Q: The target is the Lcl C-terminal domain-containing protein from Rhodanobacter sp. B04.

Target sequence: MSKSTAPQILIEKAYITLAAPFDAASFAPLTVQSVASQIRALLKPDPNRFTSEPGSGIVYDPVTGLMWSQKEIDELEWDASSKACSNFKLGGYSDWYLPDRYEQLTILDLDRHGPCLPPIFETKGEAVWTSTQTAWSKGKAGSSRSFFYVSMYDGFVYSYGADSQLRARPVRRAAPASQ

Starting minibinder: SEELEALYRALDRLFREFMRARAAAGQEQSSAAQKLRRNYRRFTSPEFVRAARRGEDPDAMDIISTLIFLILIAM

Here is the predicted structure of the unmutated complex.
Amino acid sequence: MSKSTAPQILIEKAYITLAAPFDAASFAPLTVQSVASQIRALLKPDPNRFTSEPGSGIVYDPVTGLMWSQKEIDELEWDASSKACSNFKLGGYSDWYLPDRYEQLTILDLDRHGPCLPPIFETKGEAVWTSTQTAWSKGKAGSSRSFFYVSMYDGFVYSYGADSQLRARPVRRAAPASQ
Amino acid sequence: SEELEALYRALDRLFREFMRARAAAGQEQSSAAQKLRRNYRRFTSPEFVRAARRGEDPDAMDIISTLIFLILIAM
Repeated sequence: MSKSTAPQILIEKAYITLAAPFDAASFAPLTVQSVASQIRALLKPDPNRFTSEPGSGIVYDPVTGLMWSQKEIDELEWDASSKACSNFKLGGYSDWYLPDRYEQLTILDLDRHGPCLPPIFETKGEAVWTSTQTAWSKGKAGSSRSFFYVSMYDGFVYSYGADSQLRARPVRRAAPASQ
Repeated sequence: SEELEALYRALDRLFREFMRARAAAGQEQSSAAQKLRRNYRRFTSPEFVRAARRGEDPDAMDIISTLIFLILIAM
């Protein structure tokens, strides 16, 4: 699936806005606070945000429009992990994929002590892969590629070479509402 | 690079706003505030900043931009 959801587009725009070259004189504190306020409004705390039908193994997030596997897949090198996500079948769906780093960050709750996830998610409390390749390694091949991962223990993001073995959590975009 | 310096300015502004908001709510010692303060200190340490500016850490720009996004989410 190549299309982004509306919440994912907002998150990506916030990243692009903050990371893009700026005239430093025009980067005002109100601009940063405005982006933060938009993200905060989208992701404000709601104890009912994440839901799962009993026995489904799927966690639905109406805020992002994403569905998540409740369980992680076992440790694999990056290519195998990405392939395992794309081959993943659950709930009659076959359009699962390896989340990018921004999608993965949206389910974190840093006010929880390790693991930093809502308890509806099952985790080993270890690092999980993302599909986001480091900028410096784009254009590289094989084990010279490097991808971001997210720690499910403390929520921080680092990168690792593609031949490292980490867990992953398949995700899919929920179908848009009928209109 | 100019991009790196812009990212550090954005990080500094954002972290200060985050901590101001948490202090105003009486949450300066919350788990999220402590985690983000520790990482802010790590990635703004003189040692890390010098390495990033010399290009000795190939992940530095991506790490800083991701930390910015993580703080945005925690706000």

A: All structures and outcomes here are computed predictions, not measurements.

Q: Tell me plainly whether changing the binder's lysine 35 to arginine helps or harms binding.

A: It harms predicted binding. Lys35, in helix 2, hydrogen-bonds to the backbone of the target's Leu110 and Arg112. With arginine, the binder has no reliable placement, so the contacts cannot show why a similarly charged residue does worse. The starting design remains the running best.

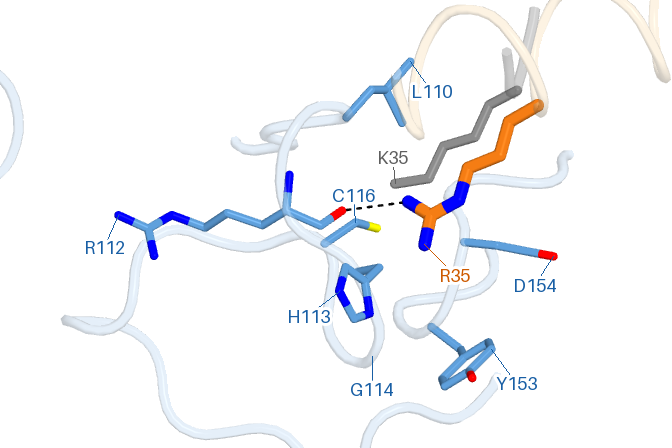
Binder lysine 35 (gray) to arginine (orange), with target residues in blue, including Leu110, Arg112 and Asp154. Dashes in these pictures mark polar contacts in a single prediction; the description keeps to bonds found in a majority of the models.

Q: Is binding preserved, improved or reduced on changing arginine 22 to tyrosine?

A: Greatly reduced, the prediction says. Arg22, in helix 1, forms a salt bridge with the target's Asp111. The variant finds no convincing fit, plausibly because tyrosine has no positive charge to offer that aspartate. Arg22 stays.

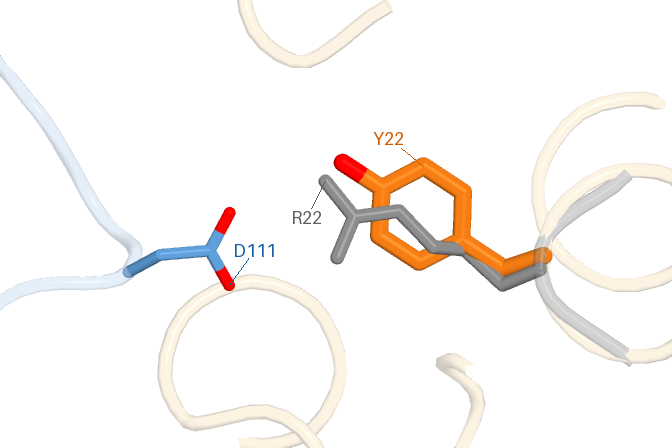
Arginine 22 to tyrosine, overlaid on the earlier design's pose beside target Asp111.

Q: Assess whether the leucine 7 to phenylalanine variant is likely to gain or lose affinity.

A: Likely neither; predicted affinity holds. Leu7, in helix 1, has no consistent contact with the target, while phenylalanine rests against the target's Ala14 and Tyr15. The added contact brings no clear benefit, and the running best is unchanged.

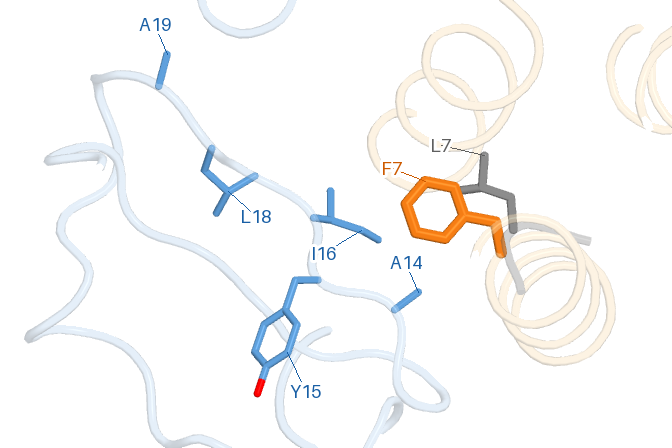
Leucine 7 to phenylalanine, near target Ala14, Tyr15 and Leu18.

Q: Does the arginine 22 to glutamine variant lose affinity?

A: Yes, it is predicted to, and it is set aside. Glutamine can donate hydrogen bonds but cannot reproduce the salt bridge to target Asp111, and no dependable complex emerges. Two quite different neutral residues both fall short, which suggests that the charge matters.

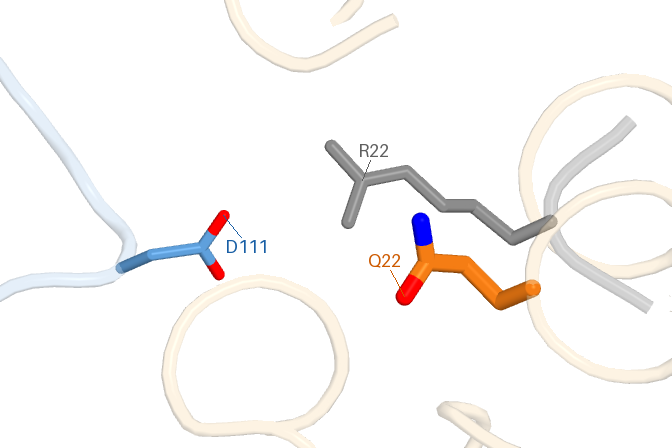
Arginine 22 to glutamine, beside target Asp111.

Q: Does changing alanine 32 to serine help or harm?

A: It harms modelled binding, so alanine stays. Ala32, in helix 2, nestles against the target's Leu110 and Asp111, and its backbone hydrogen-bonds to Asp111. The serine variant's placement is uncertain. Perhaps this close approach leaves a hydroxyl too little room or no partner.

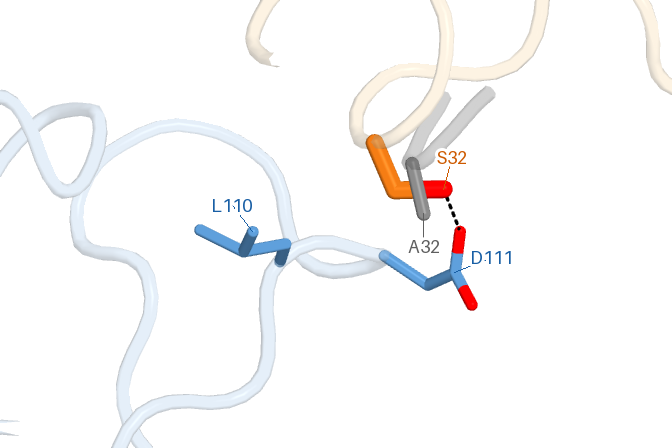
Alanine 32 to serine, with target Leu110 and Asp111.

Q: Is binding preserved, improved or reduced after serine 65 to alanine?

A: Improved, by prediction, making this the running best. In helix 4, Ser65 only grazes the target's Arg101, and alanine only grazes its Tyr102. Elsewhere, binder Asp59 gains contact with target Ala135 and loses a hydrogen bond to Trp136, binder Leu70 shifts from target Leu110 to Leu105, and binder Phe43 leaves target Tyr158. These exchanges offer no clear explanation, though alanine's stronger preference for helices may contribute.

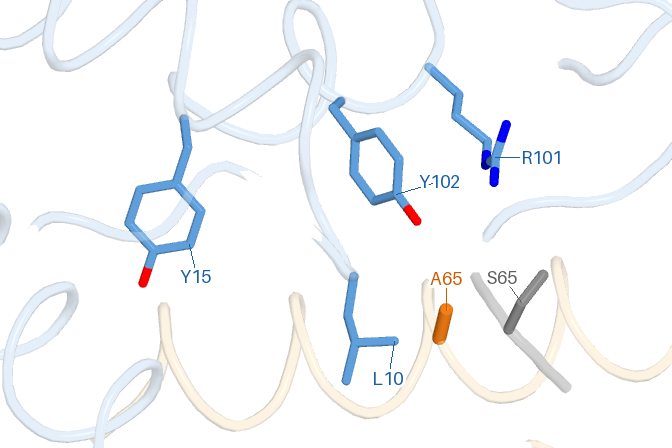
Serine 65 to alanine, near target Leu10, Arg101 and Tyr102.

Q: With Ala65 in place, is serine 31 to leucine likely to gain or lose affinity?

A: It is expected to gain, and it becomes the running best. Ser31, in helix 2, hydrogen-bonds to the backbone of target Leu110 and touches Asp111. Leucine gives up that bond but lies across the target's Asp111, Arg112 and His113. Broader coverage of this loop seems to outweigh the losses, which also include binder Phe43's contact with target Phe156 and binder Asp59's bond to the backbone of target Trp136.

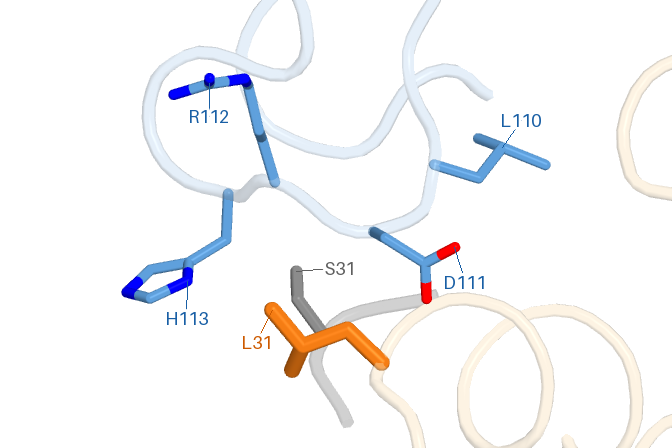
Serine 31 to leucine, with target Leu110, Asp111, Arg112 and His113.

Q: Does the leucine 7 to tyrosine variant lose affinity?

A: No, computed affinity is preserved. Leu7 just brushes the target's Phe22, and tyrosine finds no lasting partner, although binder Asp59 regains its bond to the backbone of target Trp136. Neither aromatic residue offers an advantage here, and leucine stays.

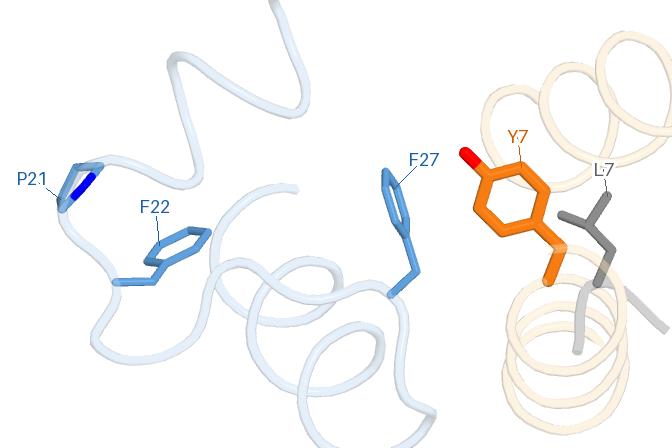
Leucine 7 to tyrosine, near target Pro21, Phe22 and Phe27.

Q: Tell me whether alanine 6 to glutamate helps or harms.

A: It helps predicted binding and is carried forward. Ala6, in helix 1, hardly reaches the target's Ala24, whereas glutamate lies against target Val32 and hydrogen-bonds to its backbone. Binder Leu14 loses touch with that valine, but binder Glu3 and Met61 now meet target Pro7, and binder Asp59 bonds to the backbone of target Trp136. The longer, polar side chain may anchor the beginning of helix 1.

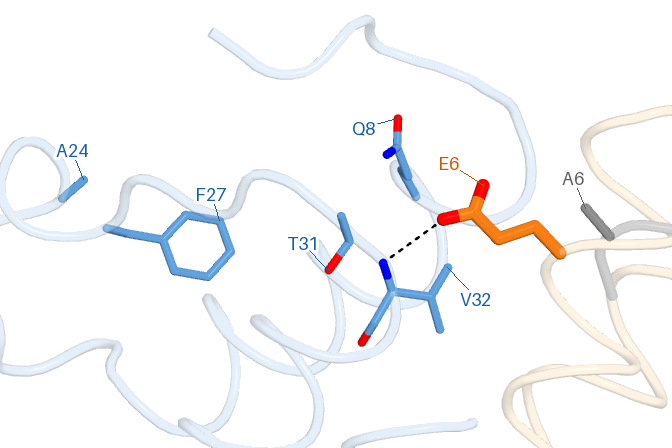
Alanine 6 to glutamate, near target Ala24, Thr31 and Val32.

Q: Is binding preserved, improved or reduced following asparagine 39 to tryptophan?

A: Improved in the prediction, giving a new running best. Asn39, in helix 2, touches the target's Phe156. Tryptophan keeps that contact and extends to target Leu110 and Asp154, so its broad ring probably covers this partly hydrophobic patch better. Nearby, binder Phe43 returns to target Phe156, and binder Lys35 shifts its packing from Phe156 to Asp154. Binder Thr66 loses its packing against target Arg101.

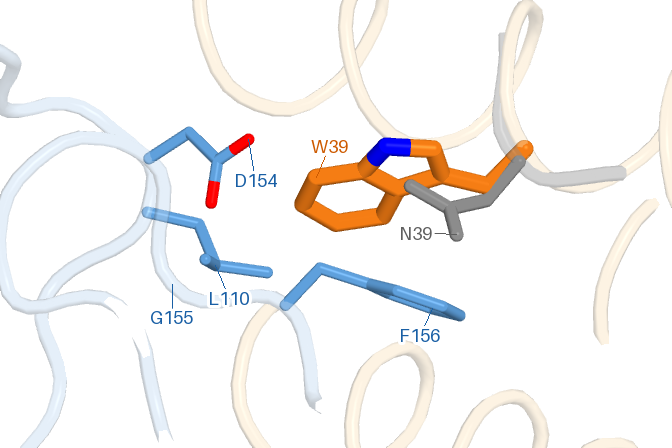
Asparagine 39 to tryptophan, with target Leu110, Asp154 and Phe156.

Q: Assess whether alanine 21 to glutamate is likely to gain or lose affinity.

A: Likely neither; modelled affinity holds, and alanine stays. Ala21, in helix 1, has no regular target partner, while glutamate forms a salt bridge with the target's Arg40. The attraction may only repay the cost of drawing both charges away from water.

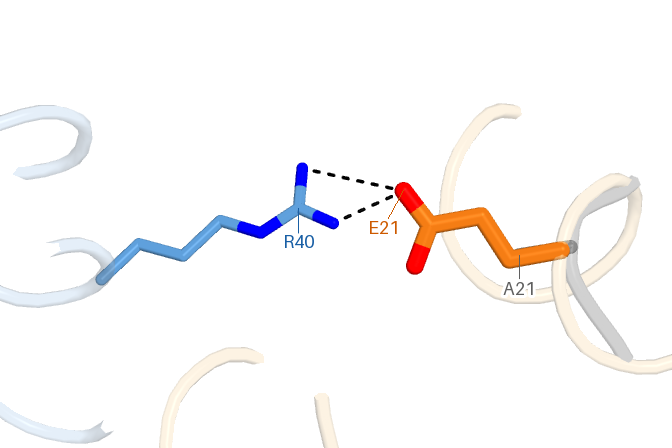
Alanine 21 to glutamate, beside target Arg40.

Q: Does the aspartate 62 to glycine variant lose affinity?

A: Yes, the predicted loss is large. Asp62, in helix 4, forms a salt bridge with the target's Arg101 and also sits against its Leu10 and Phe148. With glycine, the binder cannot be placed with confidence. Removing the side chain forfeits those interactions and may also loosen the helix, so Asp62 is retained.

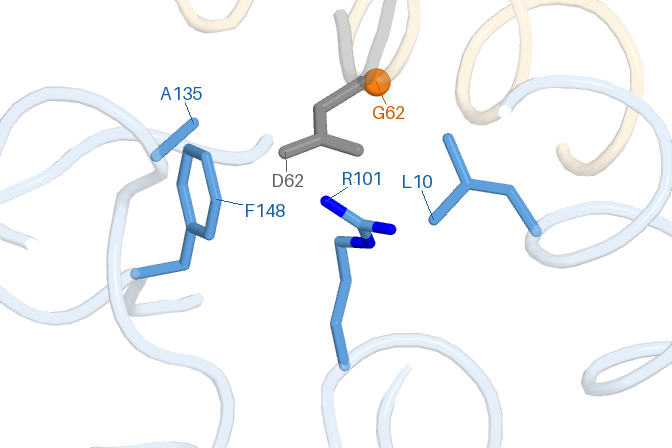
Aspartate 62 to glycine, overlaid on the earlier design's pose with target Leu10, Arg101 and Phe148.

Q: On the present running best, does lysine 35 to arginine help or harm?

A: Neither, really; predicted binding is about the same, and lysine stays. Lys35 now hydrogen-bonds to the backbone of target Leu110, Arg112 and Asp154. Arginine bonds to Tyr153's backbone in place of Asp154's and keeps the others. The same replacement harms the starting design, so the intervening changes may make the interface more tolerant.

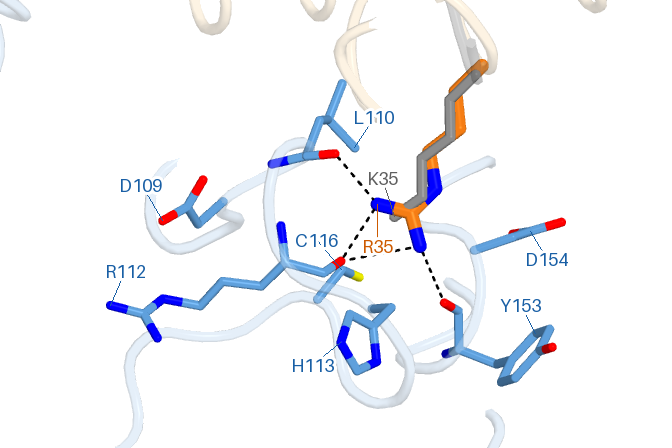
Lysine 35 to arginine, with target Leu110, Arg112, Tyr153 and Asp154.

Q: Is binding preserved, improved or reduced after leucine 70 to glutamate?

A: Preserved, as modelled. Leu70, in helix 4, lies against the target's Leu110 and Phe156, while glutamate meets its Leu105 and Phe156. The carbon portion of glutamate may supply enough packing to stand in for leucine. The running best keeps Leu70.

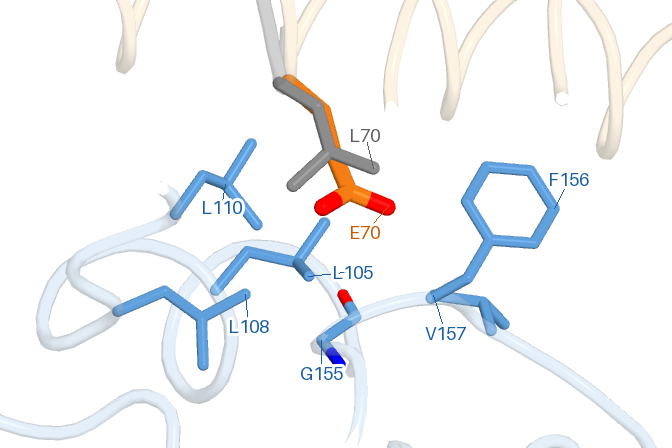
Leucine 70 to glutamate, near target Leu105, Leu110 and Phe156.

Q: Is the methionine 75 to glutamate variant likely to gain or lose affinity?

A: Likely neither; affinity is expected to hold. Met75, at the binder's C-terminus, leans on the target's Arg40. Glutamate keeps that contact and adds a salt bridge, while binder Leu14 picks up target Ala36. Again, an extra charge pair with Arg40 brings no clear gain, and methionine stays.

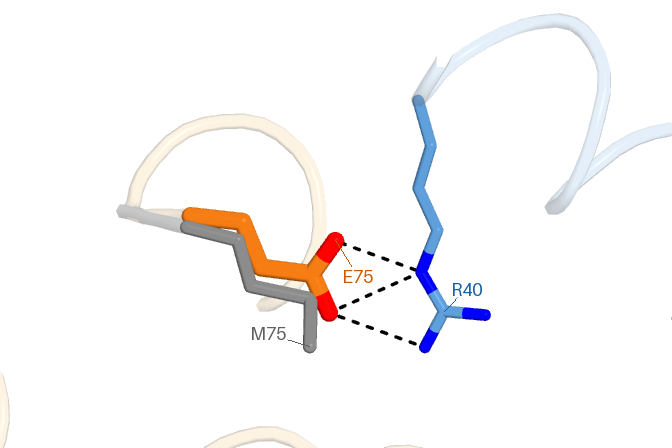
Methionine 75 to glutamate, beside target Arg40.

Q: Which design is best overall?

A: The one combining serine 65 to alanine, serine 31 to leucine, alanine 6 to glutamate and asparagine 39 to tryptophan. Its predicted binding is far better than the starting design's, and its interface is modelled with confidence.

Final sequence: SEELEELYRALDRLFREFMRARAAAGQEQSLAAQKLRRWYRRFTSPEFVRAARRGEDPDAMDIIATLIFLILIAM

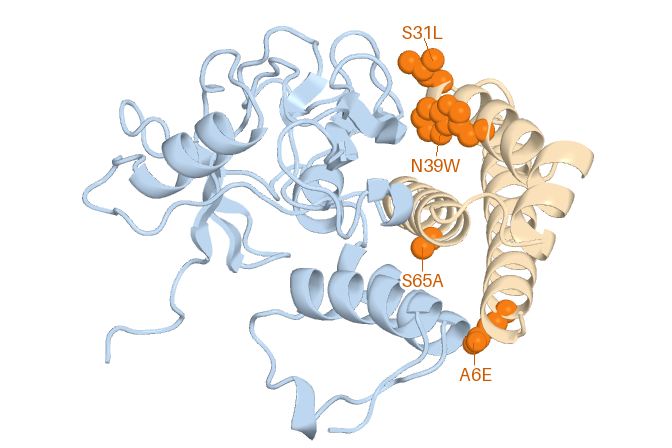
The final complex, with the target pale blue, the binder pale orange and the side chains that differ from the start as orange spheres.

Q: What does this target want from a binder?

A: The predictions favor two charge pairs: binder Arg22 with target Asp111, and binder Asp62 with target Arg101. In helix 2, facing the target loops around Leu110 and Asp154, they favor bulky hydrophobic residues at 31 and 39, a small alanine at 32 and a long hydrogen-bond donor at 35, with lysine the safer choice. They also favor glutamate at 6, reaching the backbone of target Val32, and alanine at 65.

Binder Phe69, Leu72 and Ile73 cover a hydrophobic surface that includes target Ile39 and Leu105, though no variant tests their contribution.

The predictions argue against removing the charged side chains at 22 or 62, or putting serine at 32. Aromatic residues at 7, glutamate at 70 and extra salt bridges to target Arg40 are tolerated without clear benefit, so a new contact alone is not enough reason to keep a replacement.